The target was an arginyl tRNA synthetase N-terminal domain-containing protein from Candidatus Saccharibacteria, possibly just one domain of it. The site was a patch of strand surface with its neighboring loops and helices, and the binder was a 94-residue minibinder. All structures and binding outcomes here were computed, and none was measured.

Target sequence: MEQIISQVVKQLFDQDISVQLTRPDPKFGDFATNVALQLAKPLGKNPREIAETIAEKLRKQEEFSEVSVAGPGFINVKLSDQAVLNFLKERANDKARRSNSCN

Starting binder: SDEFFAQADRVAQFIDPEDDNFTYRLGLRWDEEKGVYLVGVLAIQNQANLSGFIPAPDPVESLEEARQMILDALEDNGVALSEEVRRAVREVLQ

Here is the predicted structure of the unmutated complex.
Amino acid sequence: MEQIISQVVKQLFDQDISVQLTRPDPKFGDFATNVALQLAKPLGKNPREIAETIAEKLRKQEEFSEVSVAGPGFINVKLSDQAVLNFLKERANDKARRSNSCN
Amino acid sequence: SDEFFAQADRVAQFIDPEDDNFTYRLGLRWDEEKGVYLVGVLAIQNQANLSGFIPAPDPVESLEEARQMILDALEDNGVALSEEVRRAVREVLQ
């Protein structure tokens, strides 16, 4: 999840930035990030404008069913049902691999 | 952000009068070594454990410059300058 957003930021702005996600009140979505506010100073741009640019790109990703910009440039995302299922499958596979790593 | 406000000489805050999902926290600190004020406007998305400066705390040489930087940041982000907001700006600059 963080890697998807970090790659979009790198692609759009050529910036390497650590993206952290928080879980907001459910009315905002599944995850929220302040990455656009972090980018405002190095880019010399309004954080809401940065957030709208990022959000436009994220809306094209199949992992996100909803992407919104809130307030001064917070980005809220909701995972698609398929993305949730894929994350659950990956967690199950990783756990099985750890259990089977004792050769 | 917590480090800036822990060192701030003055702090004020208000809830966005048009959208109670957001709180704005204002901070001012005198930096004796550099002879400047550091001023910051922090936006907080309530109930999301999420915040960010608009913009990052920047040095200014006078309280009038600090006031203008705060007002510009708020207006650029669509915050109505109600009397409550103007009072908070005065409080941080007293």

In the starting model, binder Phe22, Ala43, Gln45 and Leu50 gathered around target Phe74, while binder Gln47, Ala48 and Ser51 made backbone hydrogen bonds to target Asp25, Thr22 and Asn34. Each candidate was made from, and compared with, the best design up to that point, which I call the template.

Given arginine in place of Gln45, predicted binding stayed about level. Arginine kept the contact with target Phe74 and the hydrogen bond to target Asn76, and also reached target Phe28. However, binder Gln47 lost its backbone bond to target Asp25, which may have offset the gain. The template was unchanged.

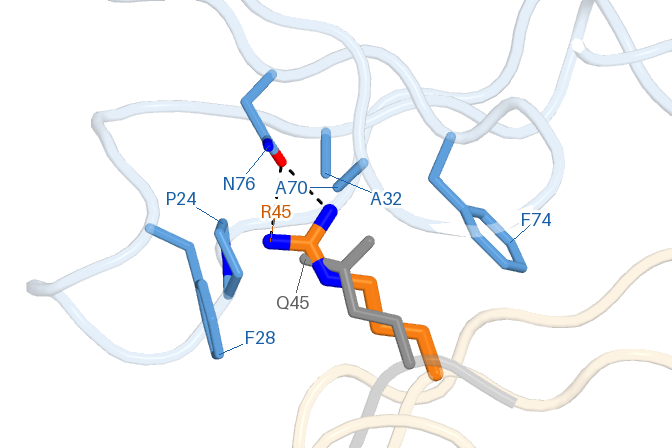
Arginine (orange) in place of binder Gln45 (gray), with target residues including Phe28, Phe74 and Asn76 in blue. In every panel, a dashed line is a polar contact in that particular model; the description keeps to bonds found in a majority of the models.

With histidine in place of Gln47, the model expected improved binding. The backbone hydrogen bond to target Asp25 survived, and histidine also rested against that residue, so the ring probably gave this loop a closer fit. This candidate became the template.

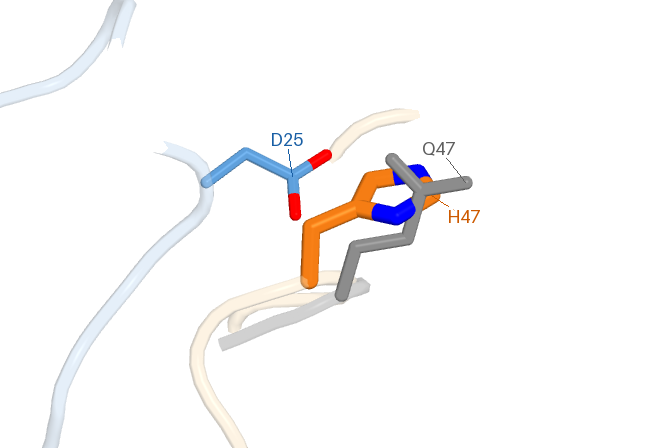
Histidine in place of binder Gln47, beside target Asp25.

Phenylalanine in place of Gln45 was evaluated next, and the prediction was favorable. It gave up glutamine's hydrogen bond to target Asn76 but lay against target Phe28, Ala70, Phe74 and Asn76. Covering this largely nonpolar patch with a ring was apparently worth more than the polar bond. Elsewhere, binder Pro55 met target Ala40 and Pro47, while binder Ile54 left target Leu37. The mutation was carried forward.

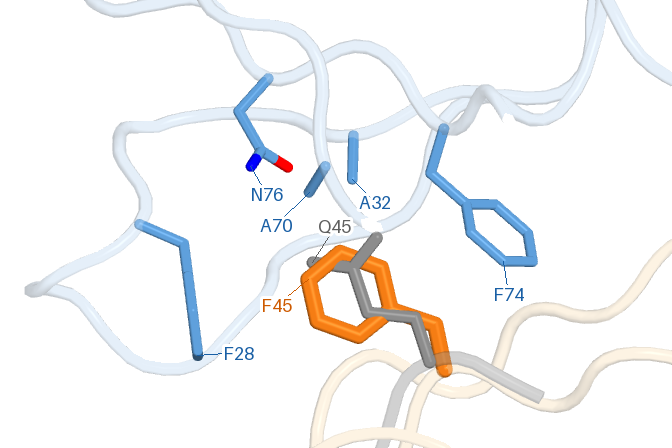
Phenylalanine in place of binder Gln45, near target Phe28, Ala70, Phe74 and Asn76.

In silico, alanine in place of Asn21 together with arginine in place of Phe45 lowered affinity sharply. Both positions lost touch with target Phe28, although arginine still met target Phe74 and hydrogen-bonded to target Asn76. Binder His47 also came away from target Asp25. Uncovering Phe28 was a plausible cost, but the blame could not be divided between the mutations, and neither was kept.

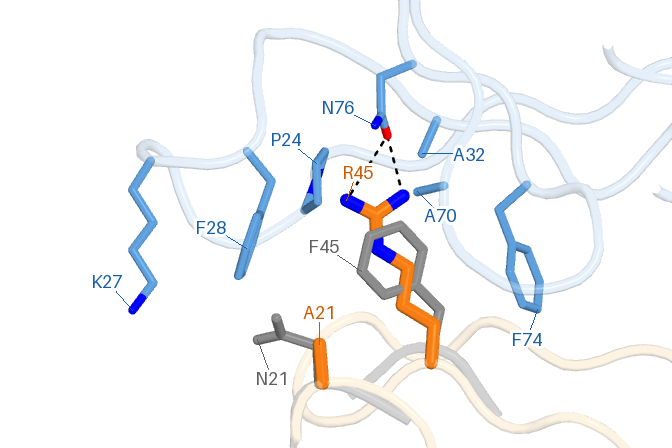
Alanine in place of binder Asn21 and arginine in place of Phe45, near target Lys27, Phe28, Phe74 and Asn76.

Given tryptophan in place of Phe22 and glutamine in place of Phe45, predicted binding dropped steeply. In the template, both rings had touched target Ala70 and Phe74. The model could not place this candidate reliably on the target, so there were no new contacts to interpret, and the template stood.

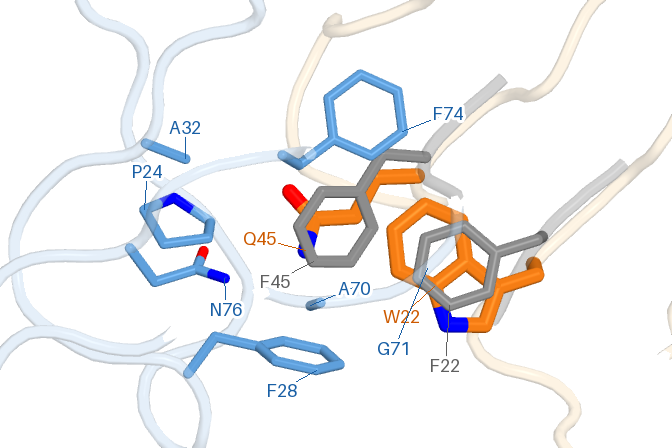
Tryptophan in place of binder Phe22 and glutamine in place of Phe45, with target Phe28, Ala70, Gly71 and Phe74.

With proline in place of Glu61, the model expected essentially unaltered binding. Neither residue made lasting contact with the target from this loop position, which likely explained the indifference. Glutamate stayed.

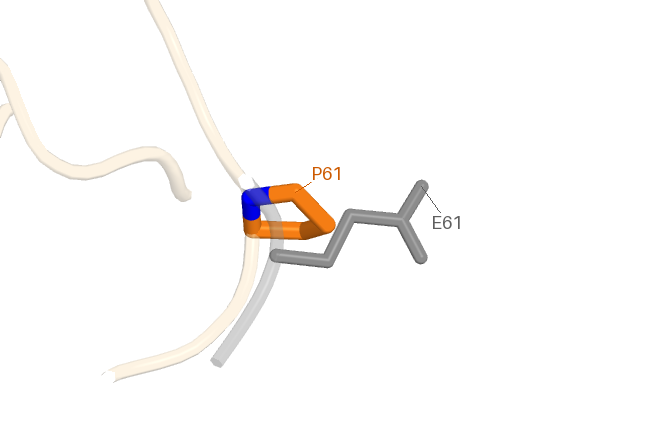
Proline in place of binder Glu61, with no target residue near enough to draw.

Leucine in place of Phe45 and lysine in place of Leu50 were evaluated together, and the prediction was strongly unfavorable. Binder Leu50 had nestled among target Gln20, Thr22, Ala32, Thr33, Asn34 and Phe74. Burying a charge there could be costly, as could losing the ring at binder position 45, but no trustworthy bound arrangement emerged to check either idea. The pair was discarded.

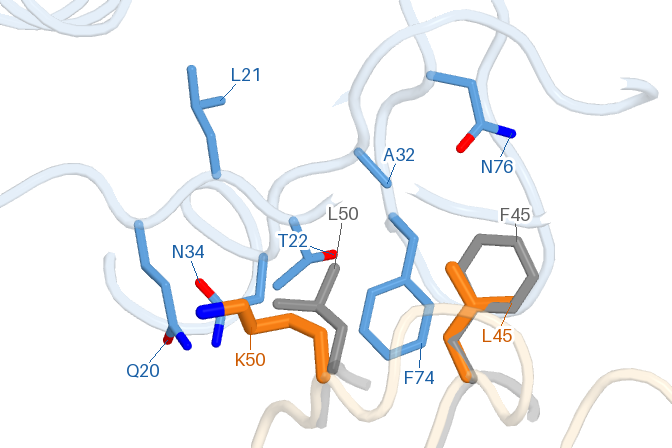
Leucine in place of binder Phe45 and lysine in place of Leu50, overlaid on the template's pose near target Thr22, Ala32, Asn34 and Phe74.

In silico, aspartate in place of Phe45 plus proline in place of Ala48 greatly reduced affinity. Aspartate touched only target Phe74. Proline lay against target Thr22, Arg23, Pro24 and Ala32 but lacked alanine's backbone hydrogen bond to Thr22, perhaps because proline has no amide hydrogen to donate. Binder Asn21 and His47 lost their contacts too. Gains elsewhere, including a salt bridge from binder Asp58 to target Lys41, did not compensate, and the template remained.

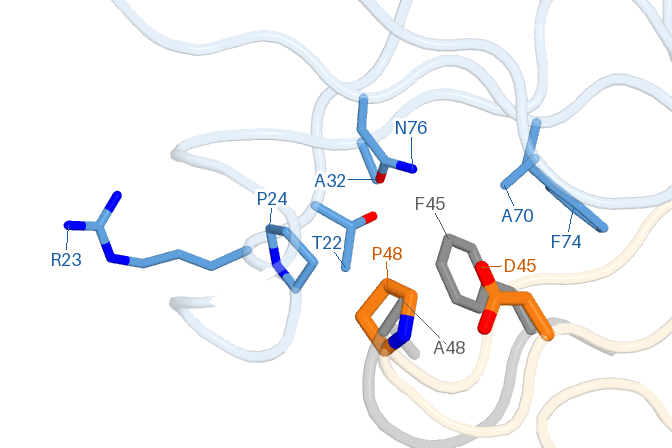
Aspartate in place of binder Phe45 and proline in place of Ala48, near target Thr22, Arg23, Pro24 and Phe74.

Given tyrosine in place of Phe22, predicted binding fell. The ring still touched target Ala70, Gly71, Pro72 and Phe74, and gained a hydrogen bond to the Gly71 backbone. Binder His47 and Ile54 added contacts, but binder Phe45 left target Ala70, and binder Pro55 left target Ala40 and Pro47. Accommodating the hydroxyl may have shifted the binder's seating. Phenylalanine was retained.

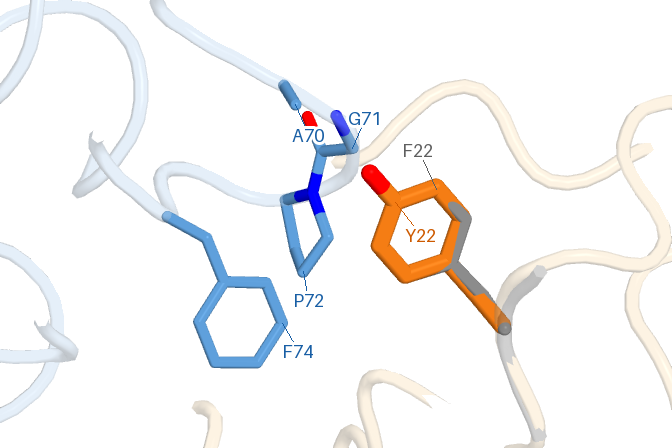
Tyrosine in place of binder Phe22, beside target Ala70, Gly71, Pro72 and Phe74.

With leucine in place of Phe22 and tyrosine in place of Ser51, the model expected diminished binding. Leucine reached target Gly71 and Phe74 but no longer Ala70 or Pro72, while tyrosine simply preserved serine's backbone bond to target Asn34. That suggested lost coverage at binder position 22, though neither mutation was tested alone. Both were dropped.

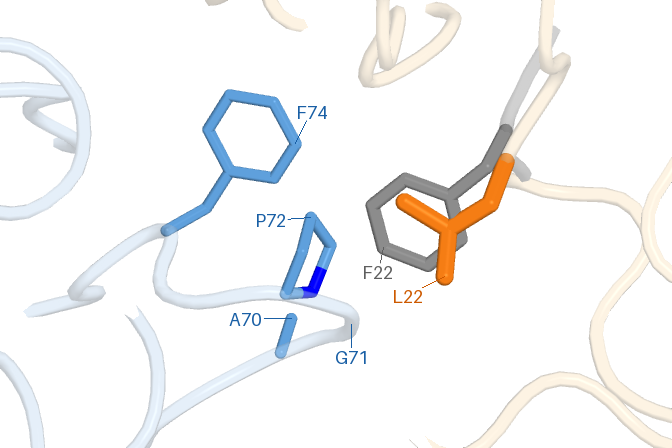
Leucine in place of binder Phe22, beside target Ala70, Gly71, Pro72 and Phe74.

Asparagine in place of Phe45 was evaluated alone, and the computed call was unfavorable. It held on to target Phe74 but lost target Phe28, Ala70 and Asn76, presumably being too short and polar to cover the patch. Binder His47 gained a hydrogen bond to target Asp25, yet the template stayed ahead.

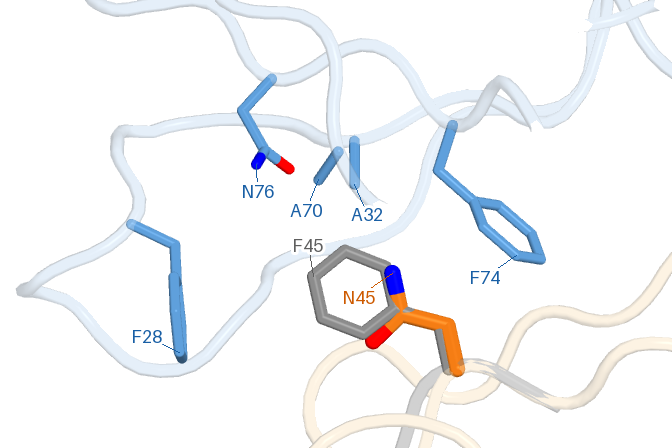
Asparagine in place of binder Phe45, with target Phe28, Ala70, Phe74 and Asn76.

In silico, asparagine in place of Glu18 together with valine in place of Asn77 raised affinity. Binder position 18 had no stable target contact before or after. Binder Asn77 had touched only target Pro72, whereas valine also met target Pro47 and made a backbone hydrogen bond to target Arg48. Binder Tyr24 settled onto target Pro72, although binder Phe45 left target Ala70. A small nonpolar side chain between proline rings seemed the likelier cause, but the mutations were not separated. Both entered the template.

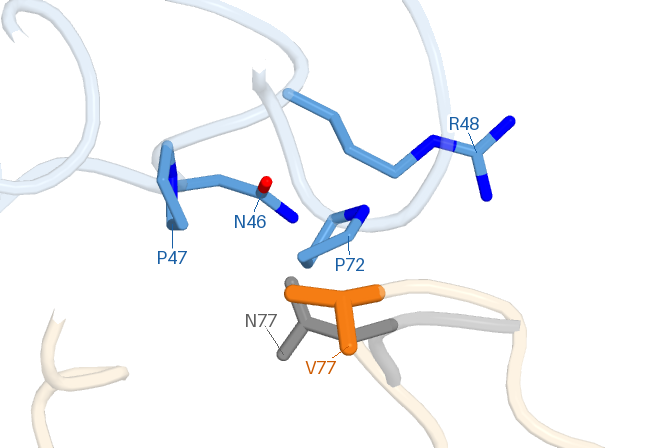
Valine in place of binder Asn77, near target Asn46, Pro47, Arg48 and Pro72.

Given threonine in place of Phe45 and serine in place of Leu50, predicted binding plunged. Each smaller side chain touched only target Phe74, giving up target Phe28 and Asn76 in the first case and target Thr22, Ala32, Thr33 and Asn34 in the second. Binder Asn21 and Pro55 also disengaged. The center of the interface was probably underfilled, and the candidate was set aside.

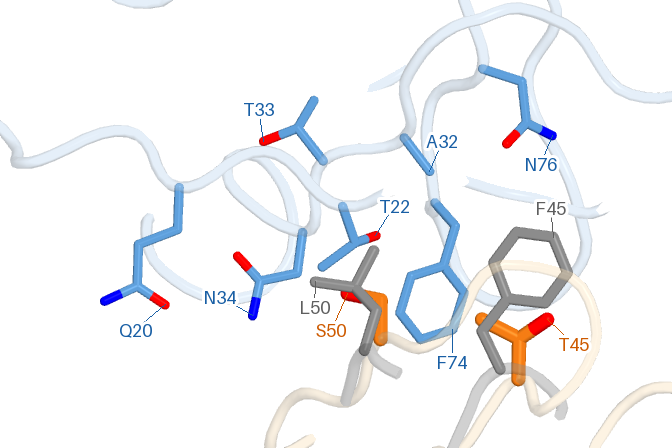
Threonine in place of binder Phe45 and serine in place of Leu50, with target Thr22, Ala32, Asn34, Phe74 and Asn76.

With phenylalanine in place of Leu50, the model expected much weaker binding. The ring kept most of leucine's neighbors but traded target Ala32 for Gln20. Binder Phe45 gained target Pro24, and binder Pro55 lost target Pro47. A flat ring may have fitted less well than branched leucine, though these modest changes did not explain so large a drop. Leucine stayed.

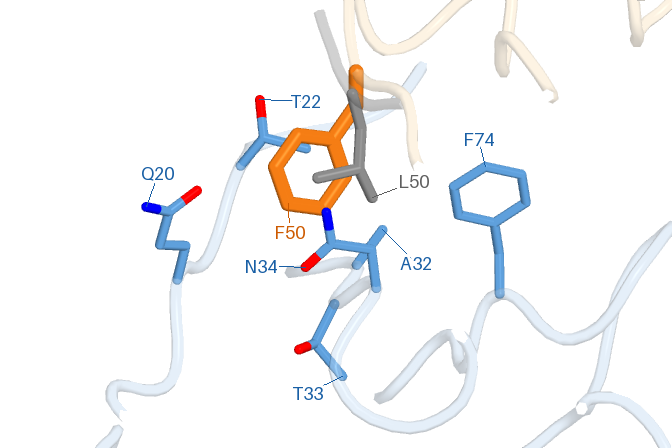
Phenylalanine in place of binder Leu50, among target Gln20, Thr22, Ala32, Asn34 and Phe74.

Tyrosine in place of Leu50 was evaluated as well, and the prediction was heavily unfavorable. It retained all of leucine's contacts and added hydrogen bonds to target Gln20 and Asn34, while binder Asp58 formed a salt bridge with target Lys41. The contacts alone did not account for the result, although the two aromatic mutations together suggested a limit on size or shape. The template was kept.

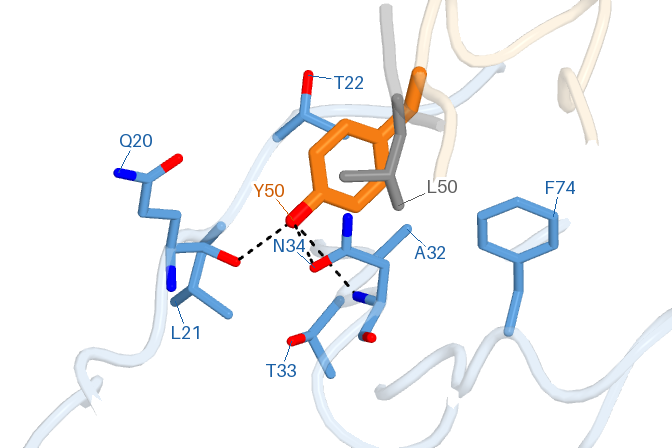
Tyrosine in place of binder Leu50, among target Gln20, Thr22, Ala32, Asn34 and Phe74.

In silico, aspartate in place of Val77 lowered affinity. It still touched target Pro72 but lost target Pro47 and the backbone bond to target Arg48. Binder Tyr24 and Pro55 lost their contacts as well. Despite the nearby arginine, a carboxylate appeared less suited than valine to the proline rings, and the mutation was not adopted.

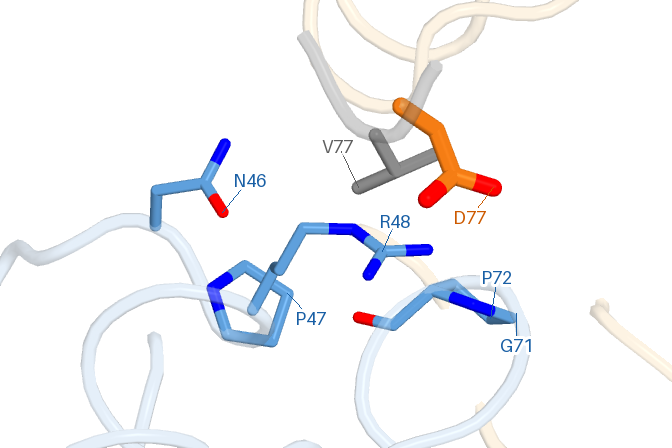
Aspartate in place of binder Val77, near target Asn46, Pro47, Arg48 and Pro72.

The best design overall carried asparagine in place of Glu18, phenylalanine in place of Gln45, histidine in place of Gln47 and valine in place of Asn77. It was predicted to bind far better than the starting binder, and its interface was modelled with confidence.

Final binder: SDEFFAQADRVAQFIDPNDDNFTYRLGLRWDEEKGVYLVGVLAIFNHANLSGFIPAPDPVESLEEARQMILDALEDVGVALSEEVRRAVREVLQ

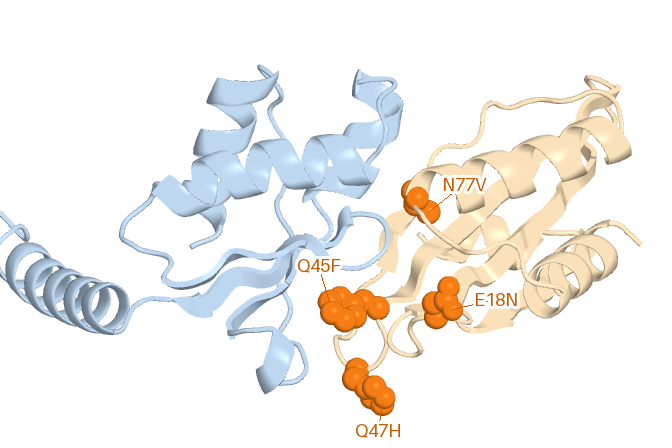
The whole final complex, with the target pale blue, the binder pale orange and the side chains that differ from the start as orange spheres.

For this target, the predictions favored a closely fitted nonpolar cluster around target Phe74. On the binder, that meant phenylalanine at 22 to cover target Ala70 through Pro72, phenylalanine at 45 to span target Phe28, Phe74 and Asn76, and leucine at 50 against target Ala32 through Asn34. Backbone hydrogen bonds from binder positions 47, 48 and 51 bordered the cluster, with histidine preferred over glutamine at 47. At binder position 77, the predictions favored a compact nonpolar residue such as valine against target Pro47 and Pro72.

They argued against short polar side chains at binder position 45, aromatic rings at 50, an added hydroxyl at 22 and a negative charge at 77. Serine or lysine at 50, leucine or tryptophan at 22 and proline at 48 were also suspect, though seen only alongside other mutations. Extra hydrogen bonds and salt bridges were a poor guide to predicted binding, which seemed to depend more on well-shaped nonpolar contact.